# Tuning a nanobody against Raineyella thioredoxin

The starting design is a 114-residue nanobody (VHH) that sits against a largely helical patch of a thioredoxin from Raineyella. All structures and binding effects described here are computed, and none has been measured.

Target: MENPTLDAVTDTTFAERVLAAEVPVLVDYWATWCSPCRQLDPILEELAVRYRDRVRFLRLDTDANAVTPDAQRVRGVPTVQIFVAGQEVRRFQGAKTKRELQDAVESVLA

Starting nanobody: DVQLQESGGGLVQAGGSLRLSCAASGSILSFQVLGWWRQAPGKEREFVARILDGVTIKLADSVKGRFTISIDSAENTLALQMNRLKPEDTAVYYCFAANLLAYWGQGTQVTVSS

Numbering runs sequentially along each chain and follows no antibody scheme. The nanobody's CDR3 lays F96, A98 and A102 against target L19, with F96 also reaching A20. Its L100 rests on target V67, T68 and A71 and makes a backbone hydrogen bond to Q72.

In CDR1, Q32 hydrogen-bonds to the backbone of target T12 and leans on A15, while V33 covers A15, E16 and A20. In CDR2, L52 meets target E16 and K58 forms a salt bridge with E22. Framework residues W37 and F47 lie against target A20 and E22, respectively.

Each step makes substitutions in the parent, meaning the best design so far, and is compared with it.

## Step 1: V33→I/L100→R

With V33→I/L100→R, the design ranks far worse. The variant has no reliable modelled placement, so there are no new contacts to inspect. Isoleucine adds bulk where valine already meets target A15, E16 and A20, and arginine brings a long, charged chain to the mostly nonpolar V67/T68/A71 patch. Either could be responsible.

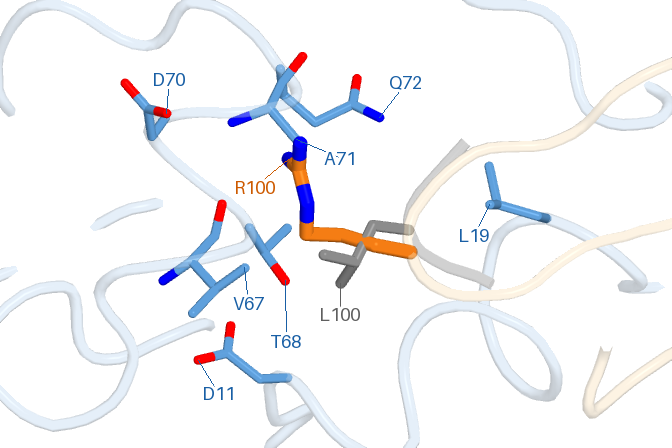
L100→R, laid onto the parent's pose near target V67, T68, A71 and Q72, with the old side chain gray, the new one orange and target residues blue. These views use one predicted model apiece and draw its polar contacts as dashes; the text goes by what most predictions agree on, which may be fewer bonds.

## Step 2: L101→W

L101→W is predicted to diminish binding sharply. The leucine only grazes target L19, A71 and Q72, and with tryptophan the complex cannot be placed with confidence. A large, rigid ring may be hard to accommodate here, even though the original contact is light.

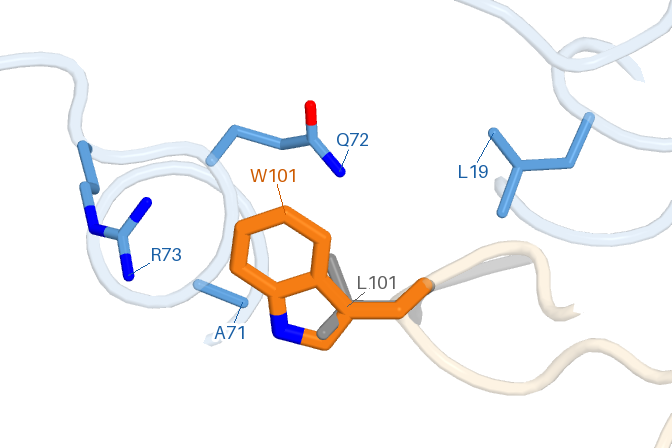
L101→W beside target L19, A71, Q72 and R73.

## Step 3: N99→R

N99→R leaves the ranking essentially unchanged. Arginine skims target A15 and L19 just as asparagine does, and these nonpolar residues offer its charge no partner. Elsewhere, nanobody W104 gains a hydrogen bond to the backbone of target A85, with no evident payoff. The parent stays.

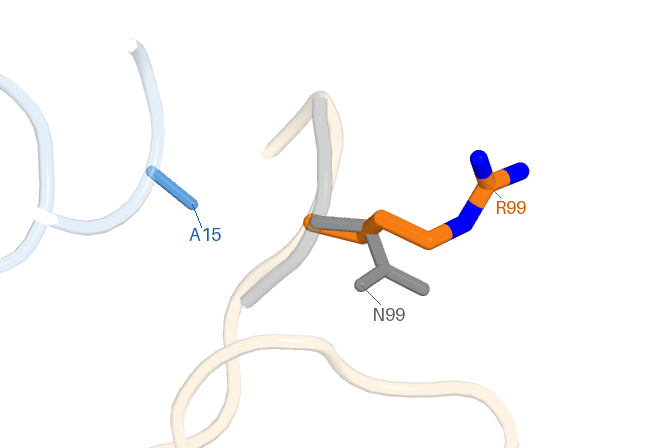
N99→R next to target A15.

## Step 4: N99→V

N99→V makes a much poorer predicted binder. The light contact with target A15 and L19 gives way to an uncertain docking arrangement. Since the larger arginine is tolerated, size is an unlikely cause. Valine branches at its beta carbon, right beside the backbone, and may disfavor the conformation CDR3 needs.

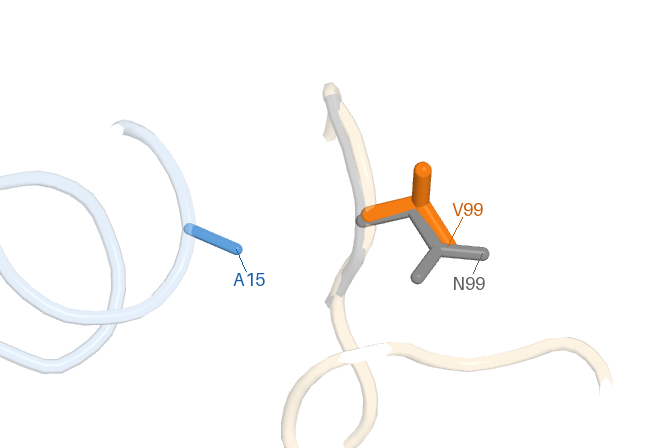
N99→V next to target A15.

## Step 5: L101→I

The predicted effect of L101→I is neutral. Isoleucine still brushes target L19 and A71, though no longer Q72. Keeping the same size and hydrophobicity seems sufficient at this peripheral position, but it gains nothing, and leucine is retained.

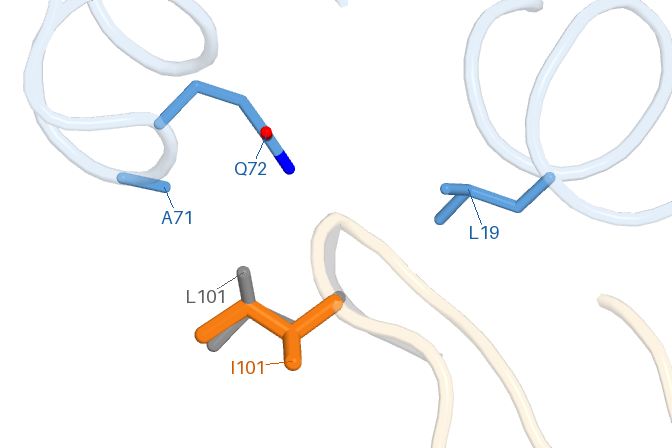
L101→I beside target L19, A71 and Q72.

## Step 6: N99→I/A102→I

The pair N99→I/A102→I ranks far below the parent. No dependable binding geometry emerges. Isoleucine at 99 repeats the beta branching of valine, while isoleucine at 102 adds bulk where alanine already sits against target L19. Both are plausible liabilities, and this step cannot separate them.

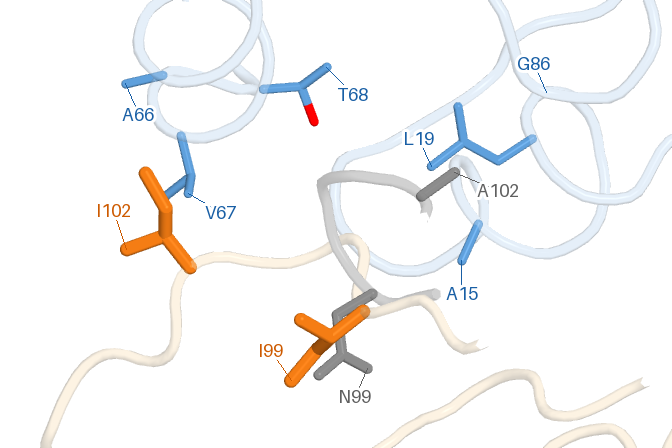
N99→I/A102→I, laid onto the parent's pose near target A15, L19, V67, T68 and G86.

## Step 7: F96→L

For F96→L, the predicted effect is strongly negative. Phenylalanine spans target L19 and A20 in the middle of the interface, whereas the leucine variant has no well-defined position on the target. The likely lesson is that hydrophobicity is not enough here: the broad, flat ring covers surface that a smaller aliphatic chain cannot.

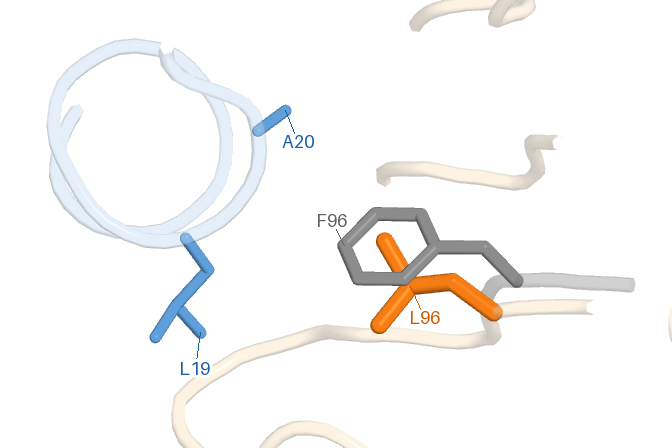
F96→L against target L19 and A20.

## Step 8: V33→N/K58→I

V33→N/K58→I is predicted to cut binding substantially. The modelled pose is too uncertain to read. Asparagine puts a polar amide where valine covers target A15, E16 and A20, and isoleucine cannot reproduce the lysine's salt bridge with target E22. The cost could come from either or both.

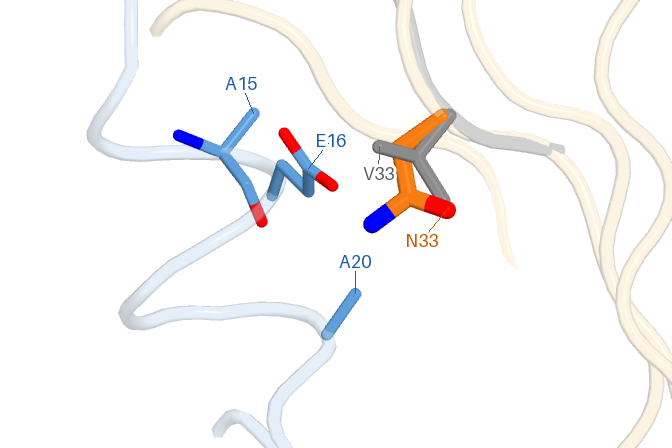
V33→N, laid onto the parent's pose beside target A15, E16 and A20.

## Step 9: L100→H

L100→H ranks better. Histidine keeps the contacts with target V67 and T68 and the backbone hydrogen bond to Q72. It gives up A71, but reaches D11 and adds a hydrogen bond to T68.

This patch mixes nonpolar surface with polar groups. An imidazole ring can both lie against a surface and hydrogen-bond, which probably explains its advantage over leucine. The H100 variant becomes the parent.

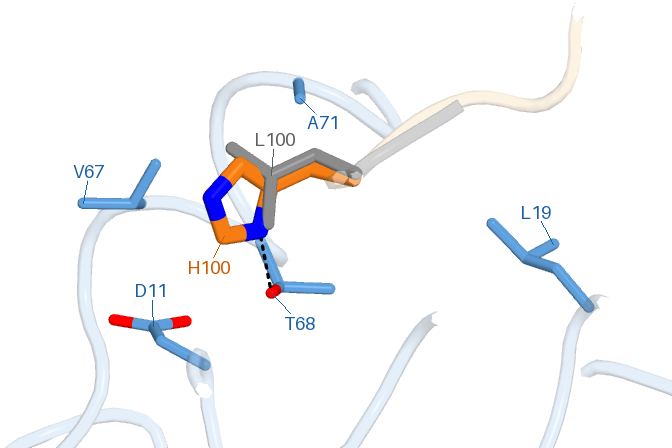
L100→H among target D11, L19, V67, T68 and A71.

## Step 10: N99→M

N99→M is about level with the new parent as a predicted binder. Like asparagine, methionine makes only glancing contact with target F14, A15 and L19, so its greater hydrophobicity buys little. Tolerance of another chain without beta branching fits the backbone explanation for valine. N99 stays.

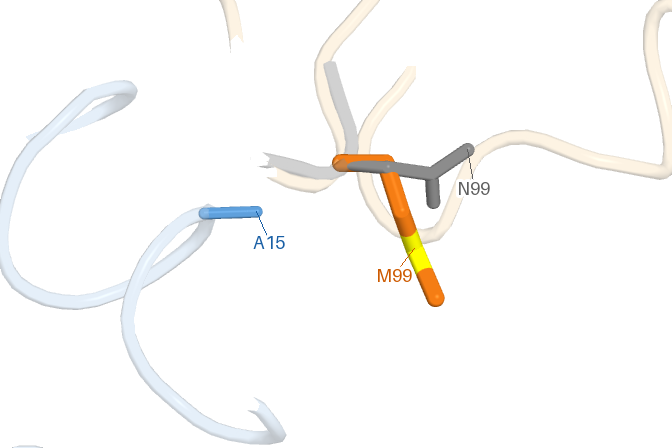
N99→M next to target A15.

## Step 11: N99→R/L101→F

Combining N99→R/L101→F has no clear predicted effect. Arginine stays marginal, near target A15 and L19. Phenylalanine trades the leucine's firm contact with target A71 in this parent for light touches on L19, A71 and Q72.

The surroundings shift too. Nanobody H100 gains target A71 but loses D11 and V67, and nanobody A102 gains contact with G86 and a backbone hydrogen bond to Q87. The salt bridge from K58 to target E22 disappears. Gains and losses appear to cancel, and neither substitution is kept.

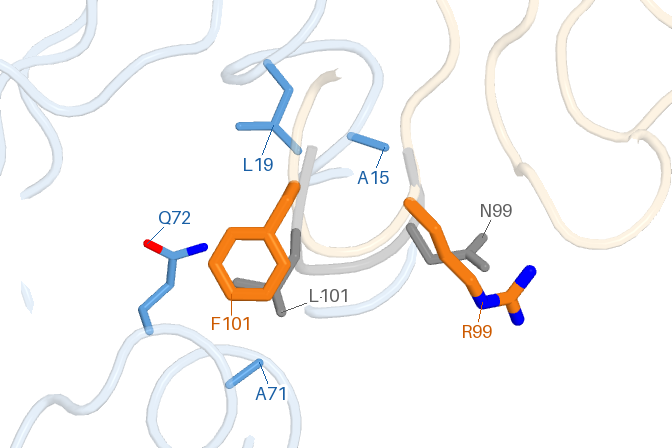
N99→R/L101→F near target A15, L19, A71 and Q72.

## Step 12: A98→G

A98→G is predicted to diminish binding. The alanine's methyl group rests on target L19, while glycine loses that contact and only brushes A15. Even a single methyl seems to matter on this hydrophobic surface, and glycine may also loosen the loop. Alanine remains.

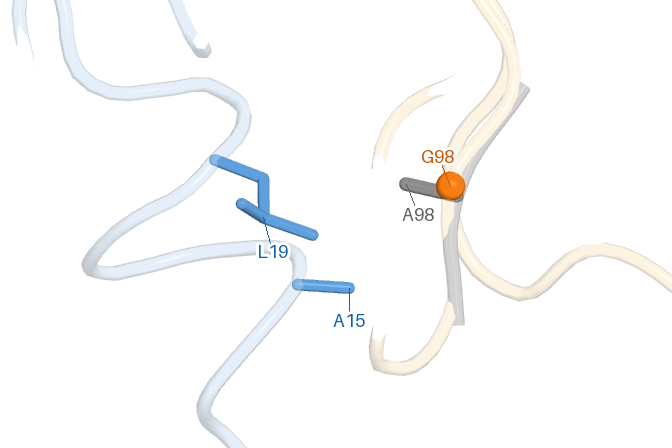
A98→G beside target A15 and L19.

## Step 13: Q32→H

The Q32→H variant ranks worse. Glutamine hydrogen-bonds to the backbone of target T12 and leans on A15, but histidine only skims both. Its shorter, stiffer side chain presumably cannot follow the same path along the target, and it is not kept.

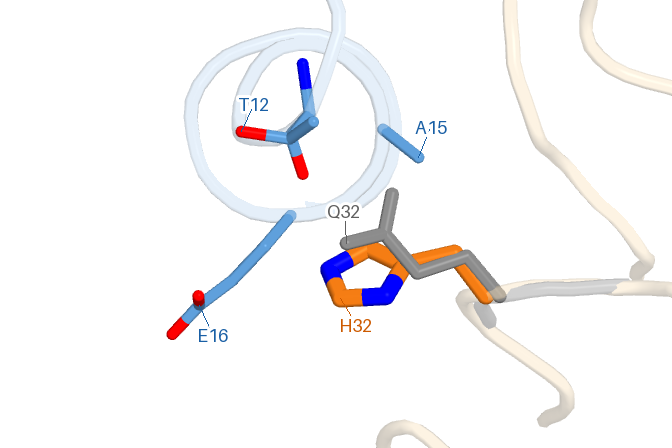
Q32→H near target T12, A15 and E16.

## Step 14: Q32→K

Q32→K yields a better predicted binder. Lysine retains the contact with target A15 but lacks the hydrogen bond to T12 in this model, so the contacts alone do not explain the gain. A flexible chain that preserves the packing, with a positive charge near acidic target residues such as E16, is a reasonable guess. K32 is carried forward.

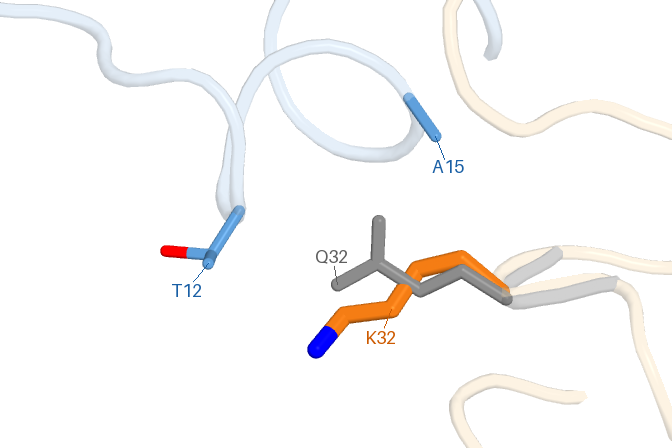
Q32→K near target T12 and A15.

## Step 15: F31→I/L52→E

F31→I/L52→E is predicted to boost binding. Position 31 has no consistent target contact before or after, and glutamate at 52 lies against target E16 as leucine does. Putting one acid beside another would normally look unfavorable.

The informative changes are nearby. Nanobody K32 gains a salt bridge with target E16, while nanobody R50 switches its salt bridge from E16 to E22. This rearrangement may account for the improvement, but neither substitution is tested alone, so neither can take the credit. Both enter the parent.

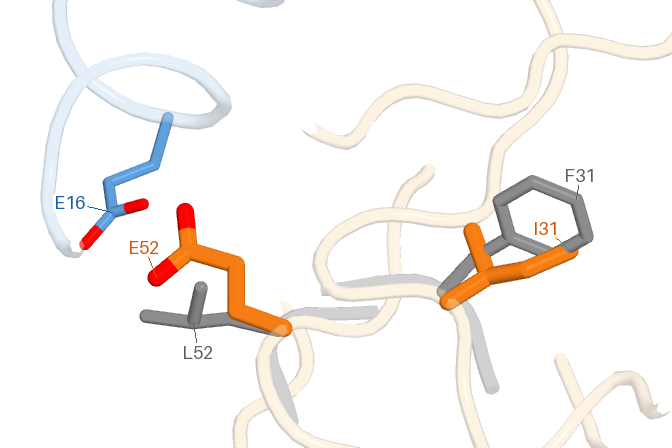
F31→I/L52→E, with target E16 drawn.

## Step 16: L101→W

On this parent, L101→W has a negative predicted effect. Tryptophan sits against target A71 and Q72, as leucine now does. Its neighbor H100 gains a hydrogen bond to the backbone of target D11 but loses its packing against T68, suggesting that the large ring displaces a useful contact. The penalty is milder than in step 2 but points the same way, so leucine stays.

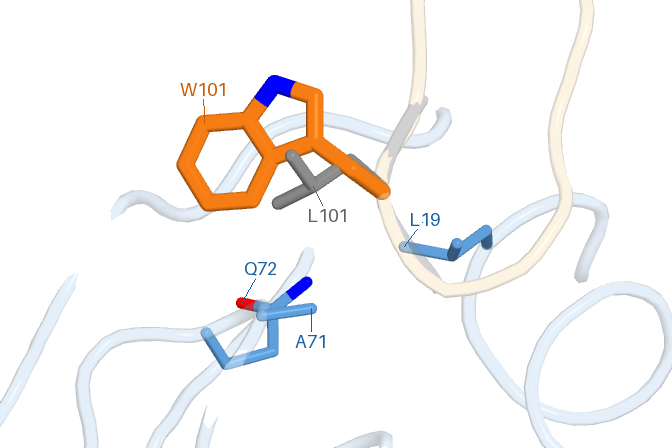
L101→W beside target L19, A71 and Q72.

## The resulting design

The best design is the one from step 15, carrying F31→I/Q32→K/L52→E/L100→H. It ranks far better than the start, and its interface is predicted with confidence.

Final nanobody: DVQLQESGGGLVQAGGSLRLSCAASGSILSIKVLGWWRQAPGKEREFVARIEDGVTIKLADSVKGRFTISIDSAENTLALQMNRLKPEDTAVYYCFAANHLAYWGQGTQVTVSS

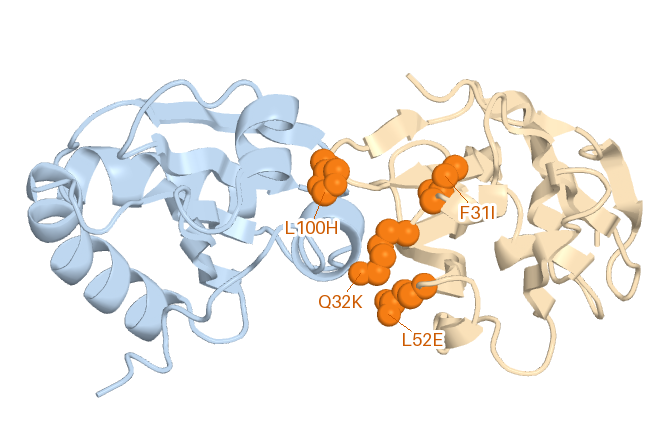
The whole final complex, with the target pale blue, the nanobody pale orange and the side chains that differ from the start as orange spheres.

## What this target wants from a binder

The predictions favor close nonpolar coverage of target A15, L19 and A20. On the nanobody, that means an aromatic ring at 96 and a methyl at 98, supported by V33, W37 and A102. Shrinking F96 or A98 is predicted to cost binding. V33 and A102 are changed only in pairs that rank far worse, so keeping them is prudent, though their individual importance is unresolved.

Around that core, the predictions favor side chains that combine packing with polar interactions. Histidine at 100 lies against target D11, V67 and T68 and hydrogen-bonds to T68, while its backbone bonds to Q72. Lysine at 32 rests on target A15 and, in the final model, both pairs with E16 and hydrogen-bonds to the T12 backbone. Target E22 is met by nanobody R50 and F47. Nanobody E52 and D53 both sit near target E16, so the overall gain should not be read as a preference for acids there.

At the edges, the models tolerate asparagine, arginine or methionine at 99 and favor nothing tried over leucine at 101. They argue against valine at 99, and probably beta branching there in general, as well as histidine at 32 and tryptophan at 101.